Antibody substitutions at the surface of a HEPN domain-containing protein

Target, a HEPN domain-containing protein from Bacteroidota: MSKKKIHGERNAQLSASLTEGQVYYDWAVTTAFYAAIHFVEDKVLPCELNGKDCKNIGEVRKAYNTRGRHEARERLVGDHLAGVASQYKWLDDRSRYSRYVTYKVSSAEASKANQYVREIFEYCYSQ

Starting antibody Fv: VH: EVQLVQSGAEVKKPGESLKISCKGSGYKFKLYAIGWVRQMPGKGLEWMGIIDPFWNSLRYSPSFQGQVTISADKSITTAYLQWSSLKASDTAMYYCARSLKPLNTALAHWGQGTLVTVSS VL: DIVMTQTPLSSPVTLGQPASISCRSSQSLLDGSGTTQLYWLQQRPGQPPRLLIYEASNRFSGVPDRFSGSGAGTDFTLKISRVEAEDVGVYYCMQGLEDPFTFGGGTKVEIK

In silico complex, binder last:
């Protein structure tokens, strides 16, 4: 049983609970994104990029030569999990916006975050 | 094709309990939310709440919080709406509806409705 | 709660002529990701509601192209380019931005 999968499921459950609470939608989106991080890393890593075995996102960043881990992970998802790349990008962008720009997040956006993490989960684990 | 089939019409007396059902087919039940909508005789539509069967999360309209219970059983792909003690004012048509993927807020596929009549 | 106001309440229309239904919300329905959370439903006599338009302007699967939705922010319109007998019924707008989801009061379309 994968520890990353369990960690992701804990974050996804927290996101659903925050959405049910109808108050902290900013954190519902944020925790949904963290769930997605765990699922995509669990599914893809370790992997080979540019002749190197990458065991973690730090090594992926170096292999892609990106400025940060978020950009590296986004590329990793685009390359290996193309079917959910748009869902992952939305979660990344919206989570960052809700943490650093505004806490005001609609019920519709929290629901969308829960749906997208669900789609990522099914894509990673229902094959 | 996506289908939502609701349980049959009910005639009840005030104070009785009731649980009506909405069975989904033609799709992966756990991937989509199910909402419940009330339509009182001759009136418009009212959103009662929604259940996400994947994470077992619920949201209620404030008007219905504590008045009804929404639930789902993934093993038989069925959502439920229940009352512990019916009132005459609960007389209405009740619809279930499945959300539109990826538009979790849209109610895209509707059941045929369950008429609930509560009278002394 | 977001209030949804529909006009007209009743729209008698000659068969084959256009119909236009207005919906106004008490606040913008644009979410923070750029999606407009406005939906149009049709309820034919004795039938359940049916989704026509999602996200203000997109036709749902199986909906004839004579139905179109437009608008942004707080003002929205559903148009039927040529009304057919099967279009008789009540039309509702719905917002899906904030709980509780709310509906307009309905617009009855009928053939005169």
């Amino acid at each position: 049983m994968s520890k990353k999968k369990i960690h992701g499921e804990r974050n996804a459950q927290l996101s659903a609970s925050l959405t049910e609470g109808q108050v902290y939608y900013d954190w519902a989106v944020t925790t949904a994104f963290y769930a997605a991080i765990h699922f995509v890393e669990d599914k893809v890593l370790p992997c080979e990029l540019n002749g190197k075995d990458c065991k973690n996102i730090g090594e992926v960043r170096k292999a892609y030569n990106t400025r940060g881990r978020h950009e590296a992970r986004e590329r990793l998802v685009g390359d290996h999990l193309a079917g959910v790349a748009s869902q992952y990008k939305w979660l990344d962008d919206r989570s960052r916006y809700s943490r650093y720009v505004t806490y005001k997040v609609s019920s519709a956006e929290a629901s969308k975050a829960n749906q997208y993490v669900r789609e990522i989960f099914e894509y990673c684990y229902s094959q | 094709e996506v289908q939502l089939v609701q349980s049959g019409a009910e005639v009840k007396k005030p104070g009785e309990s009731l649980k009506i059902s909405c069975k989904g087919s033609g799709y992966k039940f756990k991937l989509y939310a199910i909402g419940w909508v009330r339509q009182m005789p001759g009136k418009g539509l009212e959103w009662m709440g929604i259940i996400d069967p994947f994470w077992n999360s619920l949201r209620y309209s404030p008007s219905f919080q504590g008045q009804v219970t929404i639930s789902a059983d993934k093993s038989i792909t069925t959502a439920y709406l229940q009352w512990s003690s019916l009132k005459a004012s609960d007389t209405a048509m009740y619809y279930c509806a499945r959300s539109l993927k990826p538009l979790n807020t849209a109610l895209a596929h509707w059941g045929q409705g369950t008429l609930v009549t509560v009278s002394s | 709660d977001i209030v949804m106001t529909q006009t007209p309440l009743s729209s008698p229309v000659t068969l084959g002529q256009p119909a236009s239904i207005s919906c106004r919300s008490s606040q913008s329905l644009l979410d923070g990701s750029g999606t407009t959370q406005l939906y149009w439903l049709q309820q034919r006599p004795g039938q359940p509601p049916r989704l026509l338009i999602y996200e203000a302007s997109n036709r749902f699967s199986g909906v004839p192209d004579r139905f179109s939705g437009s608008g942004a922010g707080t003002d929205f319109t559903l148009k039927i380019s040529r009304v057919e007998a099967e279009d008789v019924g009540v039309y509702y707008c719905m917002q899906g931005l904030e709980d509780p989801f709310t509906f307009g009061g309905g617009t009855k379309v009928e053939i005169k």

The site is mostly helical. VH CDR-H1 and CDR-H2 cover target R118, F121 and E122, and CDR-H2 also reaches the target stretch from A12 to Q22. CDR-H3 and the VL loops gather around target S106 to S111, with CDR-L1 extending to target W90 and R94. Antibody residues carry a VH or VL label, and numbering is sequential along each chain.

All structures and binding outcomes here are computed, with no affinity measurements behind them. Each step is compared with the parent sequence, the best design up to that point.

Step 1. What happens when VH N104S shortens a side chain in CDR-H3? Prediction: The substitution is computed to be strongly unfavorable. The asparagine rests against target S111, and serine may be too small to fill that space. The variant cannot be placed reliably on the target, so its contacts are unknown. The parent sequence stands.

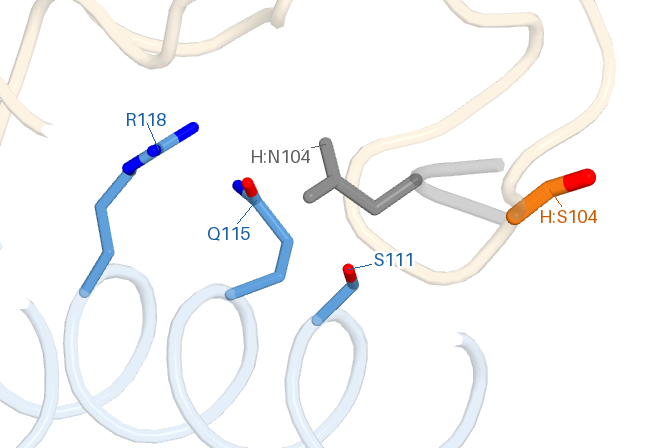
VH N104S near target S111, Q115 and R118, with the old side chain gray, the new one orange and target residues blue. In every panel, a dashed line is a polar contact in that particular model; only those that persist from model to model count as bonds in the text.

Step 2. How does the design respond to VH K28G in CDR-H1 together with VL T35Q in CDR-L1? Prediction: The pair is predicted to impair binding and is dropped. VH K28 has no consistent target partner here, and VL T35 only grazes target K112. Such marginal contacts do not explain the decline, and the variant's position is uncertain.

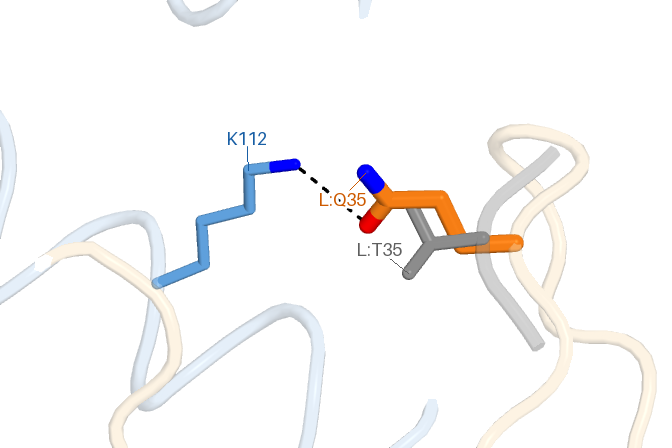
VL T35Q beside target K112.

Step 3. What follows from combining VH D52P in CDR-H2 with VL S33T in CDR-L1? Prediction: The modelled interface deteriorates sharply, and neither substitution is kept. VH D52 forms a salt bridge with target R118, while VL S33 lies against target W90. Proline removes the charge and threonine adds a branch beside the indole ring. Either could be responsible, and no dependable structure separates them.

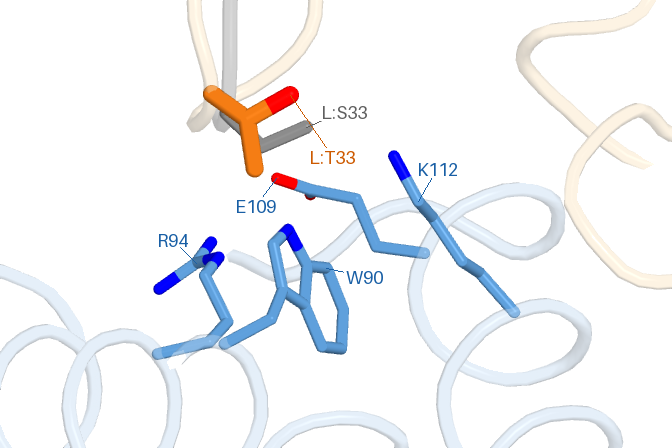
VL S33T with target W90, R94, E109 and K112.

Step 4. VL E98F exchanges an acid in CDR-L3 for an aromatic ring. With what effect? Prediction: It is predicted to impair binding severely. The glutamate contacts target S106 and hydrogen-bonds to the backbone of target S107. Although the new arrangement is unresolved, a bulky nonpolar ring probably suits this polar spot poorly. Glutamate stays.

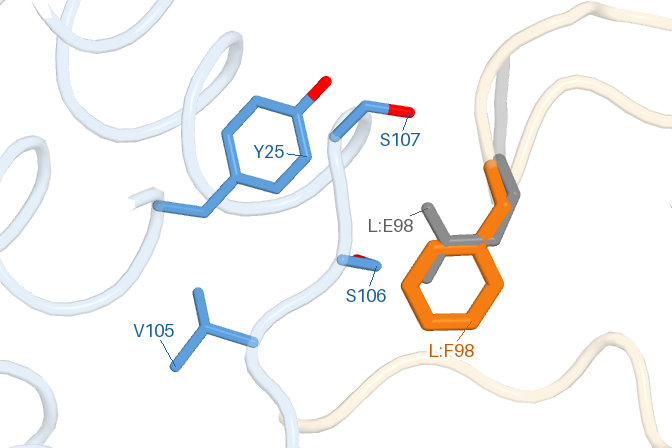
VL E98F with target Y25, V105, S106 and S107.

Step 5. How does VH F54H, a change of ring in CDR-H2, compare with the parent sequence? Prediction: Histidine is computed to be highly unfavorable and is not adopted. Phenylalanine nestles against target R118, F121 and E122, where an aromatic ring and the carbon stems of charged residues offer nonpolar surface. A smaller, more polar ring may cover this poorly, though its contacts cannot be assigned.

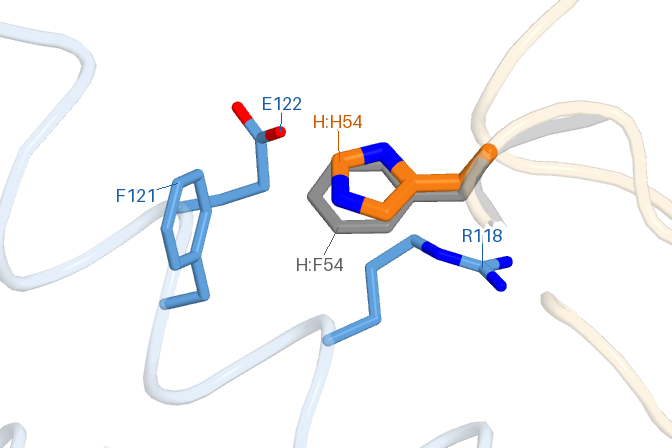
VH F54H with target R118, F121 and E122.

Step 6. What does VL S33I do on its own? Prediction: The modelled interface deteriorates greatly, so serine remains. Serine sits against target W90, whereas the isoleucine variant finds no well-defined placement. A hydrophobic residue might seem a natural partner for tryptophan, but there may be too little room for a branched side chain, which would also fit step 3.

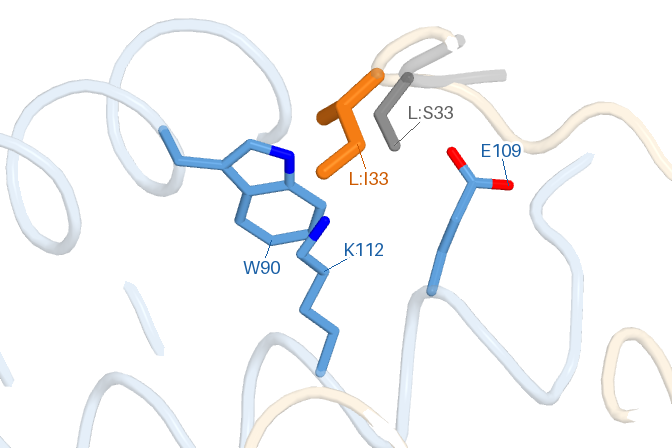
VL S33I, overlaid on the parent pose, with target W90, E109 and K112.

Step 7. Where does VH F54L, paired with VH T105G in CDR-H3, leave the design? Prediction: The combination is computed to be unfavorable and is set aside. Leucine replaces the flat ring next to target R118, F121 and E122, and glycine deletes the side chain that meets target A108. Poorer packing at either place is plausible, but the variant's geometry is too uncertain to tell.

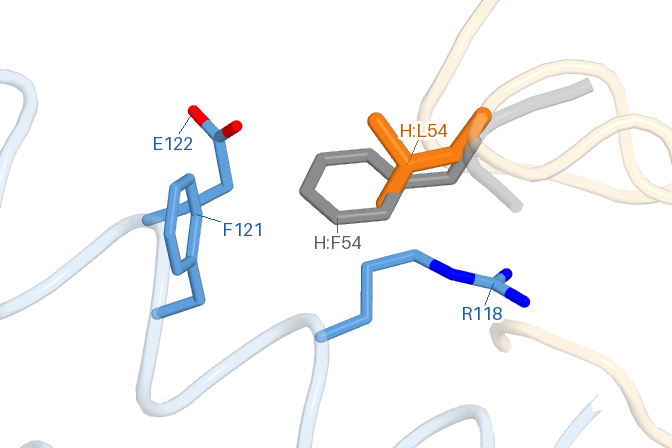
VH F54L, overlaid on the parent pose, with target R118, F121 and E122.

Step 8. What if VL G32Q in CDR-L1 and VL G96F in CDR-L3 are made together? Prediction: They are predicted to impair binding by a wide margin. The backbone of VL G32 hydrogen-bonds to target R94 and E109, and VL G96 brushes target A108. Added side chains could crowd the target or distort either loop, although no trustworthy model shows which. Both glycines are retained.

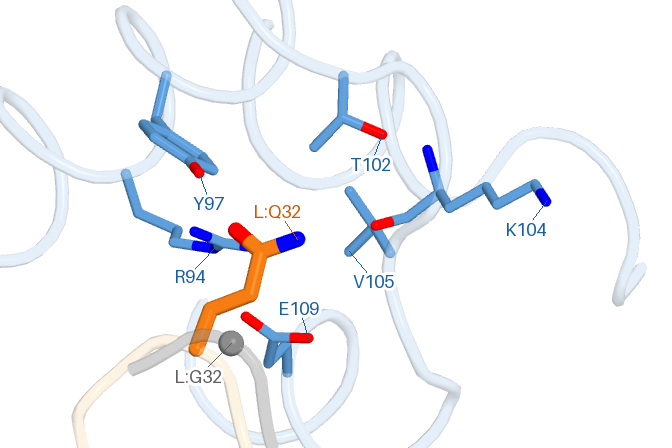
VL G32Q, overlaid on the parent pose, with nearby target residues including R94, V105 and E109.

Step 9. Does moving a side-chain branch matter in VH L58I, in CDR-H2? Prediction: The substitution is computed to be favorable and enters the parent sequence. Leucine and isoleucine both only skim target E20, but neighboring VH S57 gains a hydrogen bond to the backbone of target A16. The benefit may therefore be indirect, arising from how the loop sits.

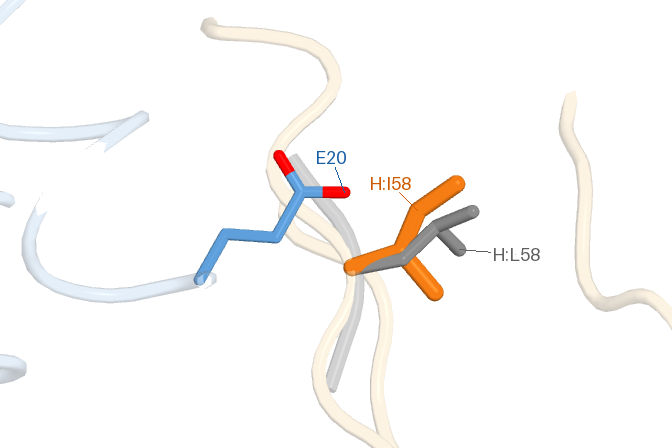
VH L58I beside target E20.

Step 10. How does the smaller side chain of VH I58V fare? Prediction: The modelled interface is rated about the same, and isoleucine stays. Valine keeps the glancing contact with target E20, while the bond from VH S57 to target A16 disappears. That bond alone is thus unlikely to explain step 9. The beta branching shared by valine and isoleucine may matter more.

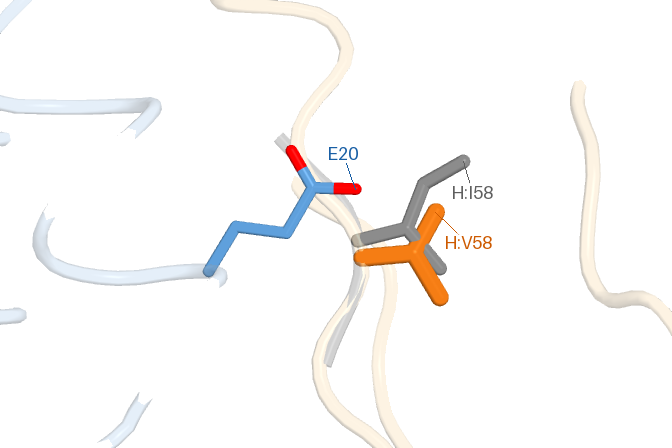
VH I58V beside target E20.

Step 11. What results from VH S57G in CDR-H2 plus VL G32T? Prediction: The modelled interface deteriorates steeply, and the pair is discarded. VH S57 touches target A16 and bonds to its backbone, while the backbone of VL G32 bonds to target E109. The new contacts are undetermined. As in step 8, replacing this glycine may be costly, but neither step tests that alone.

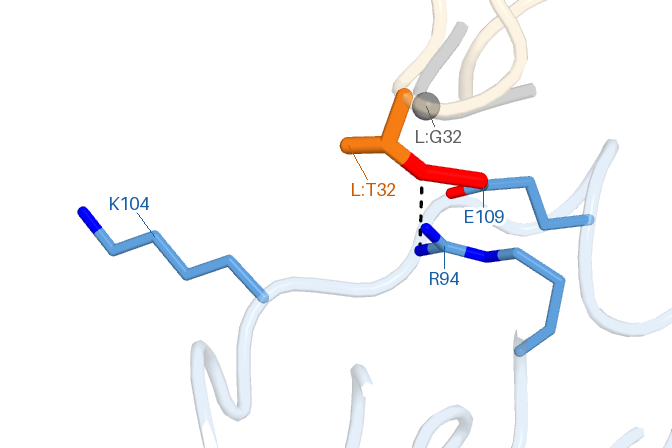
VL G32T with target R94, K104 and E109.

Step 12. What is the effect of VH K30H in CDR-H1? Prediction: It is computed to be roughly neutral, so lysine is kept. The salt bridge to target E122 becomes a hydrogen bond from histidine to the same residue. A polar partner appears sufficient here, even without a full positive charge.

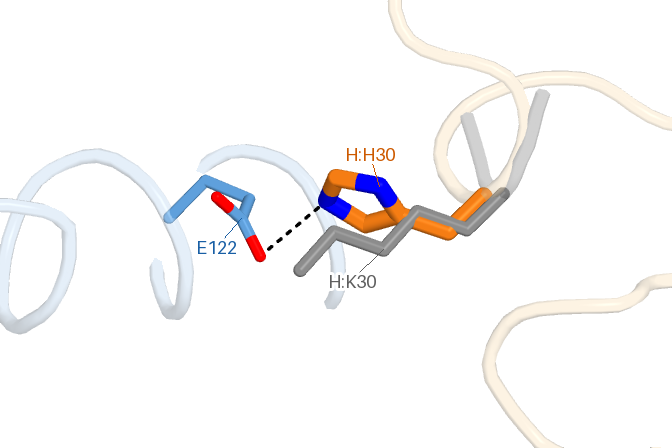
VH K30H beside target E122.

Step 13. VH L103S and VH A106G both trim CDR-H3. How do they compare with the parent sequence? Prediction: Predicted binding is essentially unchanged, and neither is carried forward. VH L103 lies against target Y116 and bonds through its backbone to target Q115, whereas serine contacts target K112 and Q115. VH position 106 has no regular partner either way. Elsewhere, VL D99 gains a hydrogen bond to target Y25 and VH L31 loses contact with target E122, so gains and losses may cancel.

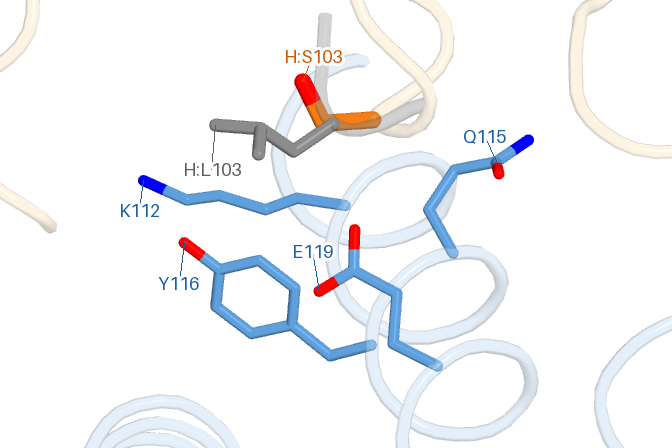
VH L103S with target K112, Q115, Y116 and E119.

Step 14. What comes of VH P102Q in CDR-H3? Prediction: It is predicted to improve binding and joins the parent sequence. Proline touches target Q115 and makes a backbone hydrogen bond to it. Glutamine has no lasting target contact, but the backbone of VH K101 now bonds to target Q115. Removing proline's constraint may let the loop settle more comfortably.

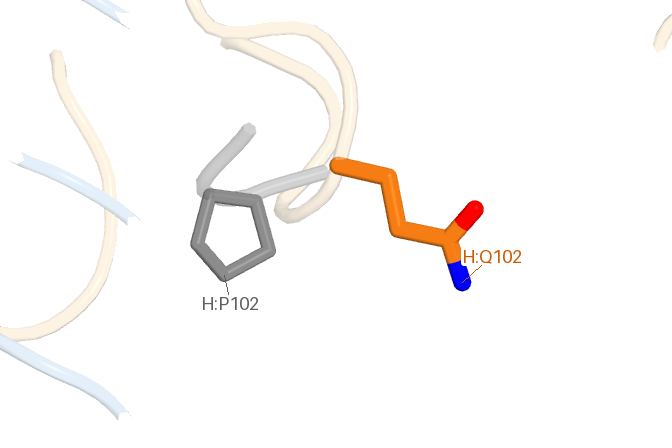
VH P102Q, with the earlier binder overlaid on the new pose and no target residue near enough to draw.

Step 15. How does VH N104P affect the same loop? Prediction: The modelled interface holds about level, and asparagine is retained. By now VH N104 contacts target S111 and Q115 and hydrogen-bonds to the S111 backbone. Proline gives up the bond but preserves the packing. Together with step 1, made in an earlier parent sequence, this suggests that filling the space matters more than hydrogen bonding.

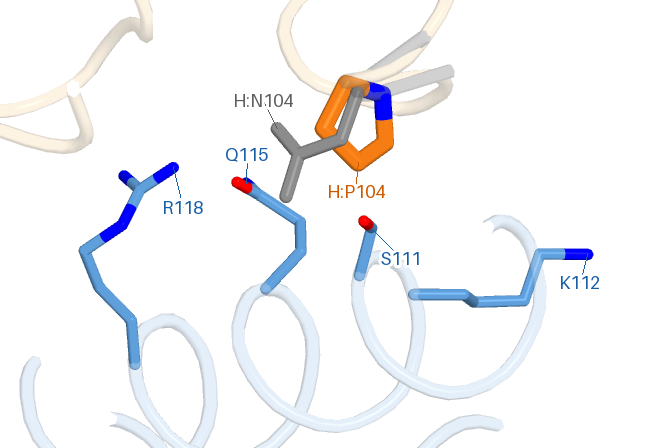
VH N104P with target S111, K112, Q115 and R118.

Step 16. What happens when CDR-H3 receives both VH S99E and VH Q102G? Prediction: The modelled interface improves, and both pass into the parent sequence. Neither old residue engages the target consistently. VH E99 now forms a salt bridge with target R118 and a hydrogen bond with target Q115, which also bonds to the VH G102 backbone. In CDR-H1, VH K28 gains a salt bridge to target E122, and VH Y32 meets target Q115 and bonds to target E119. Lost are the contact of VH W55 with target V117 and the bonds from VH K101 and N104 to target Q115 and S111, respectively. Charge pairing and loop flexibility may both contribute, but their shares cannot be separated.

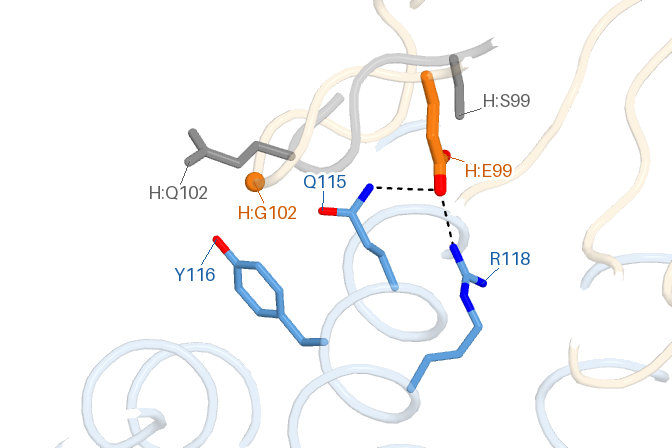
VH S99E and VH Q102G with target Q115, Y116 and R118.

Step 17. What does a larger side chain do in VH S57Y? Prediction: Tyrosine is computed to be unfavorable, so serine stays. It spreads over target Q13, A16, S17 and E20 and hydrogen-bonds to Q13, while the VH I58 backbone gains a bond to target E20. Serine's bond to the target A16 backbone is lost, but step 10 loses that without penalty. The contacts therefore do not readily explain the decline.

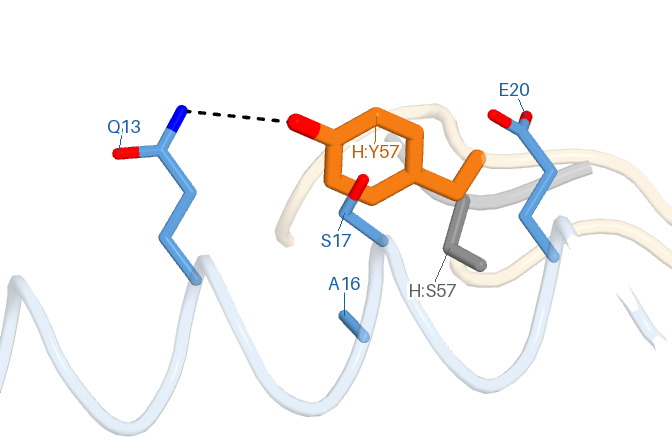
VH S57Y with target Q13, A16, S17 and E20.

The best design overall comes from step 16. It differs from the start by VH L58I, S99E and P102G, and is predicted to bind far better.

Final sequence: VH: EVQLVQSGAEVKKPGESLKISCKGSGYKFKLYAIGWVRQMPGKGLEWMGIIDPFWNSIRYSPSFQGQVTISADKSITTAYLQWSSLKASDTAMYYCARELKGLNTALAHWGQGTLVTVSS VL: DIVMTQTPLSSPVTLGQPASISCRSSQSLLDGSGTTQLYWLQQRPGQPPRLLIYEASNRFSGVPDRFSGSGAGTDFTLKISRVEAEDVGVYYCMQGLEDPFTFGGGTKVEIK

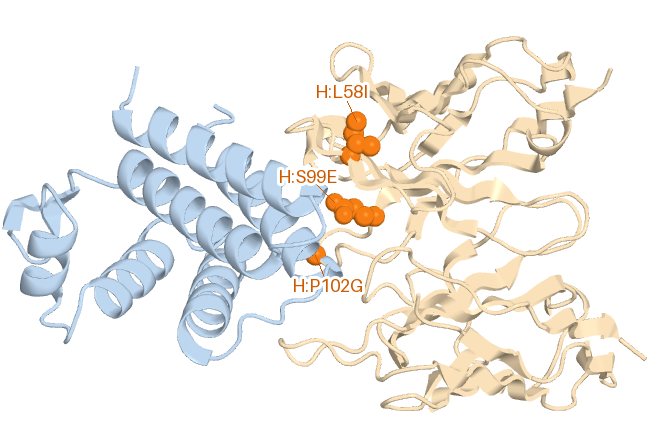
The whole final complex, with the target pale blue, the binder pale orange and side chains that differ from the start as orange spheres.

What does this target want from a binder? Around target R118, the predictions favor acids at VH 52 and 99 alongside aromatic packing from VH F54 and W55, although the acids are only varied in paired substitutions and VH W55 is never varied. Target E122 accepts lysine or histidine at VH 30. Target Q115 is met by VH E99 and the CDR-H3 backbone, with proline best avoided at VH 102. A beta-branched residue is preferred at VH 58, and asparagine or proline serves at VH 104.

Near target S106 to E109, the favored design keeps hydrogen bonds from VH R59, VL E98 and VL D99, and from the backbones of VL G32 and L97. The predictions argue against histidine at VH 54, serine at VH 104 and phenylalanine at VL 98. They also favor keeping small residues at VH 57, VL 33 and probably VL 32, where the loops run close to the target.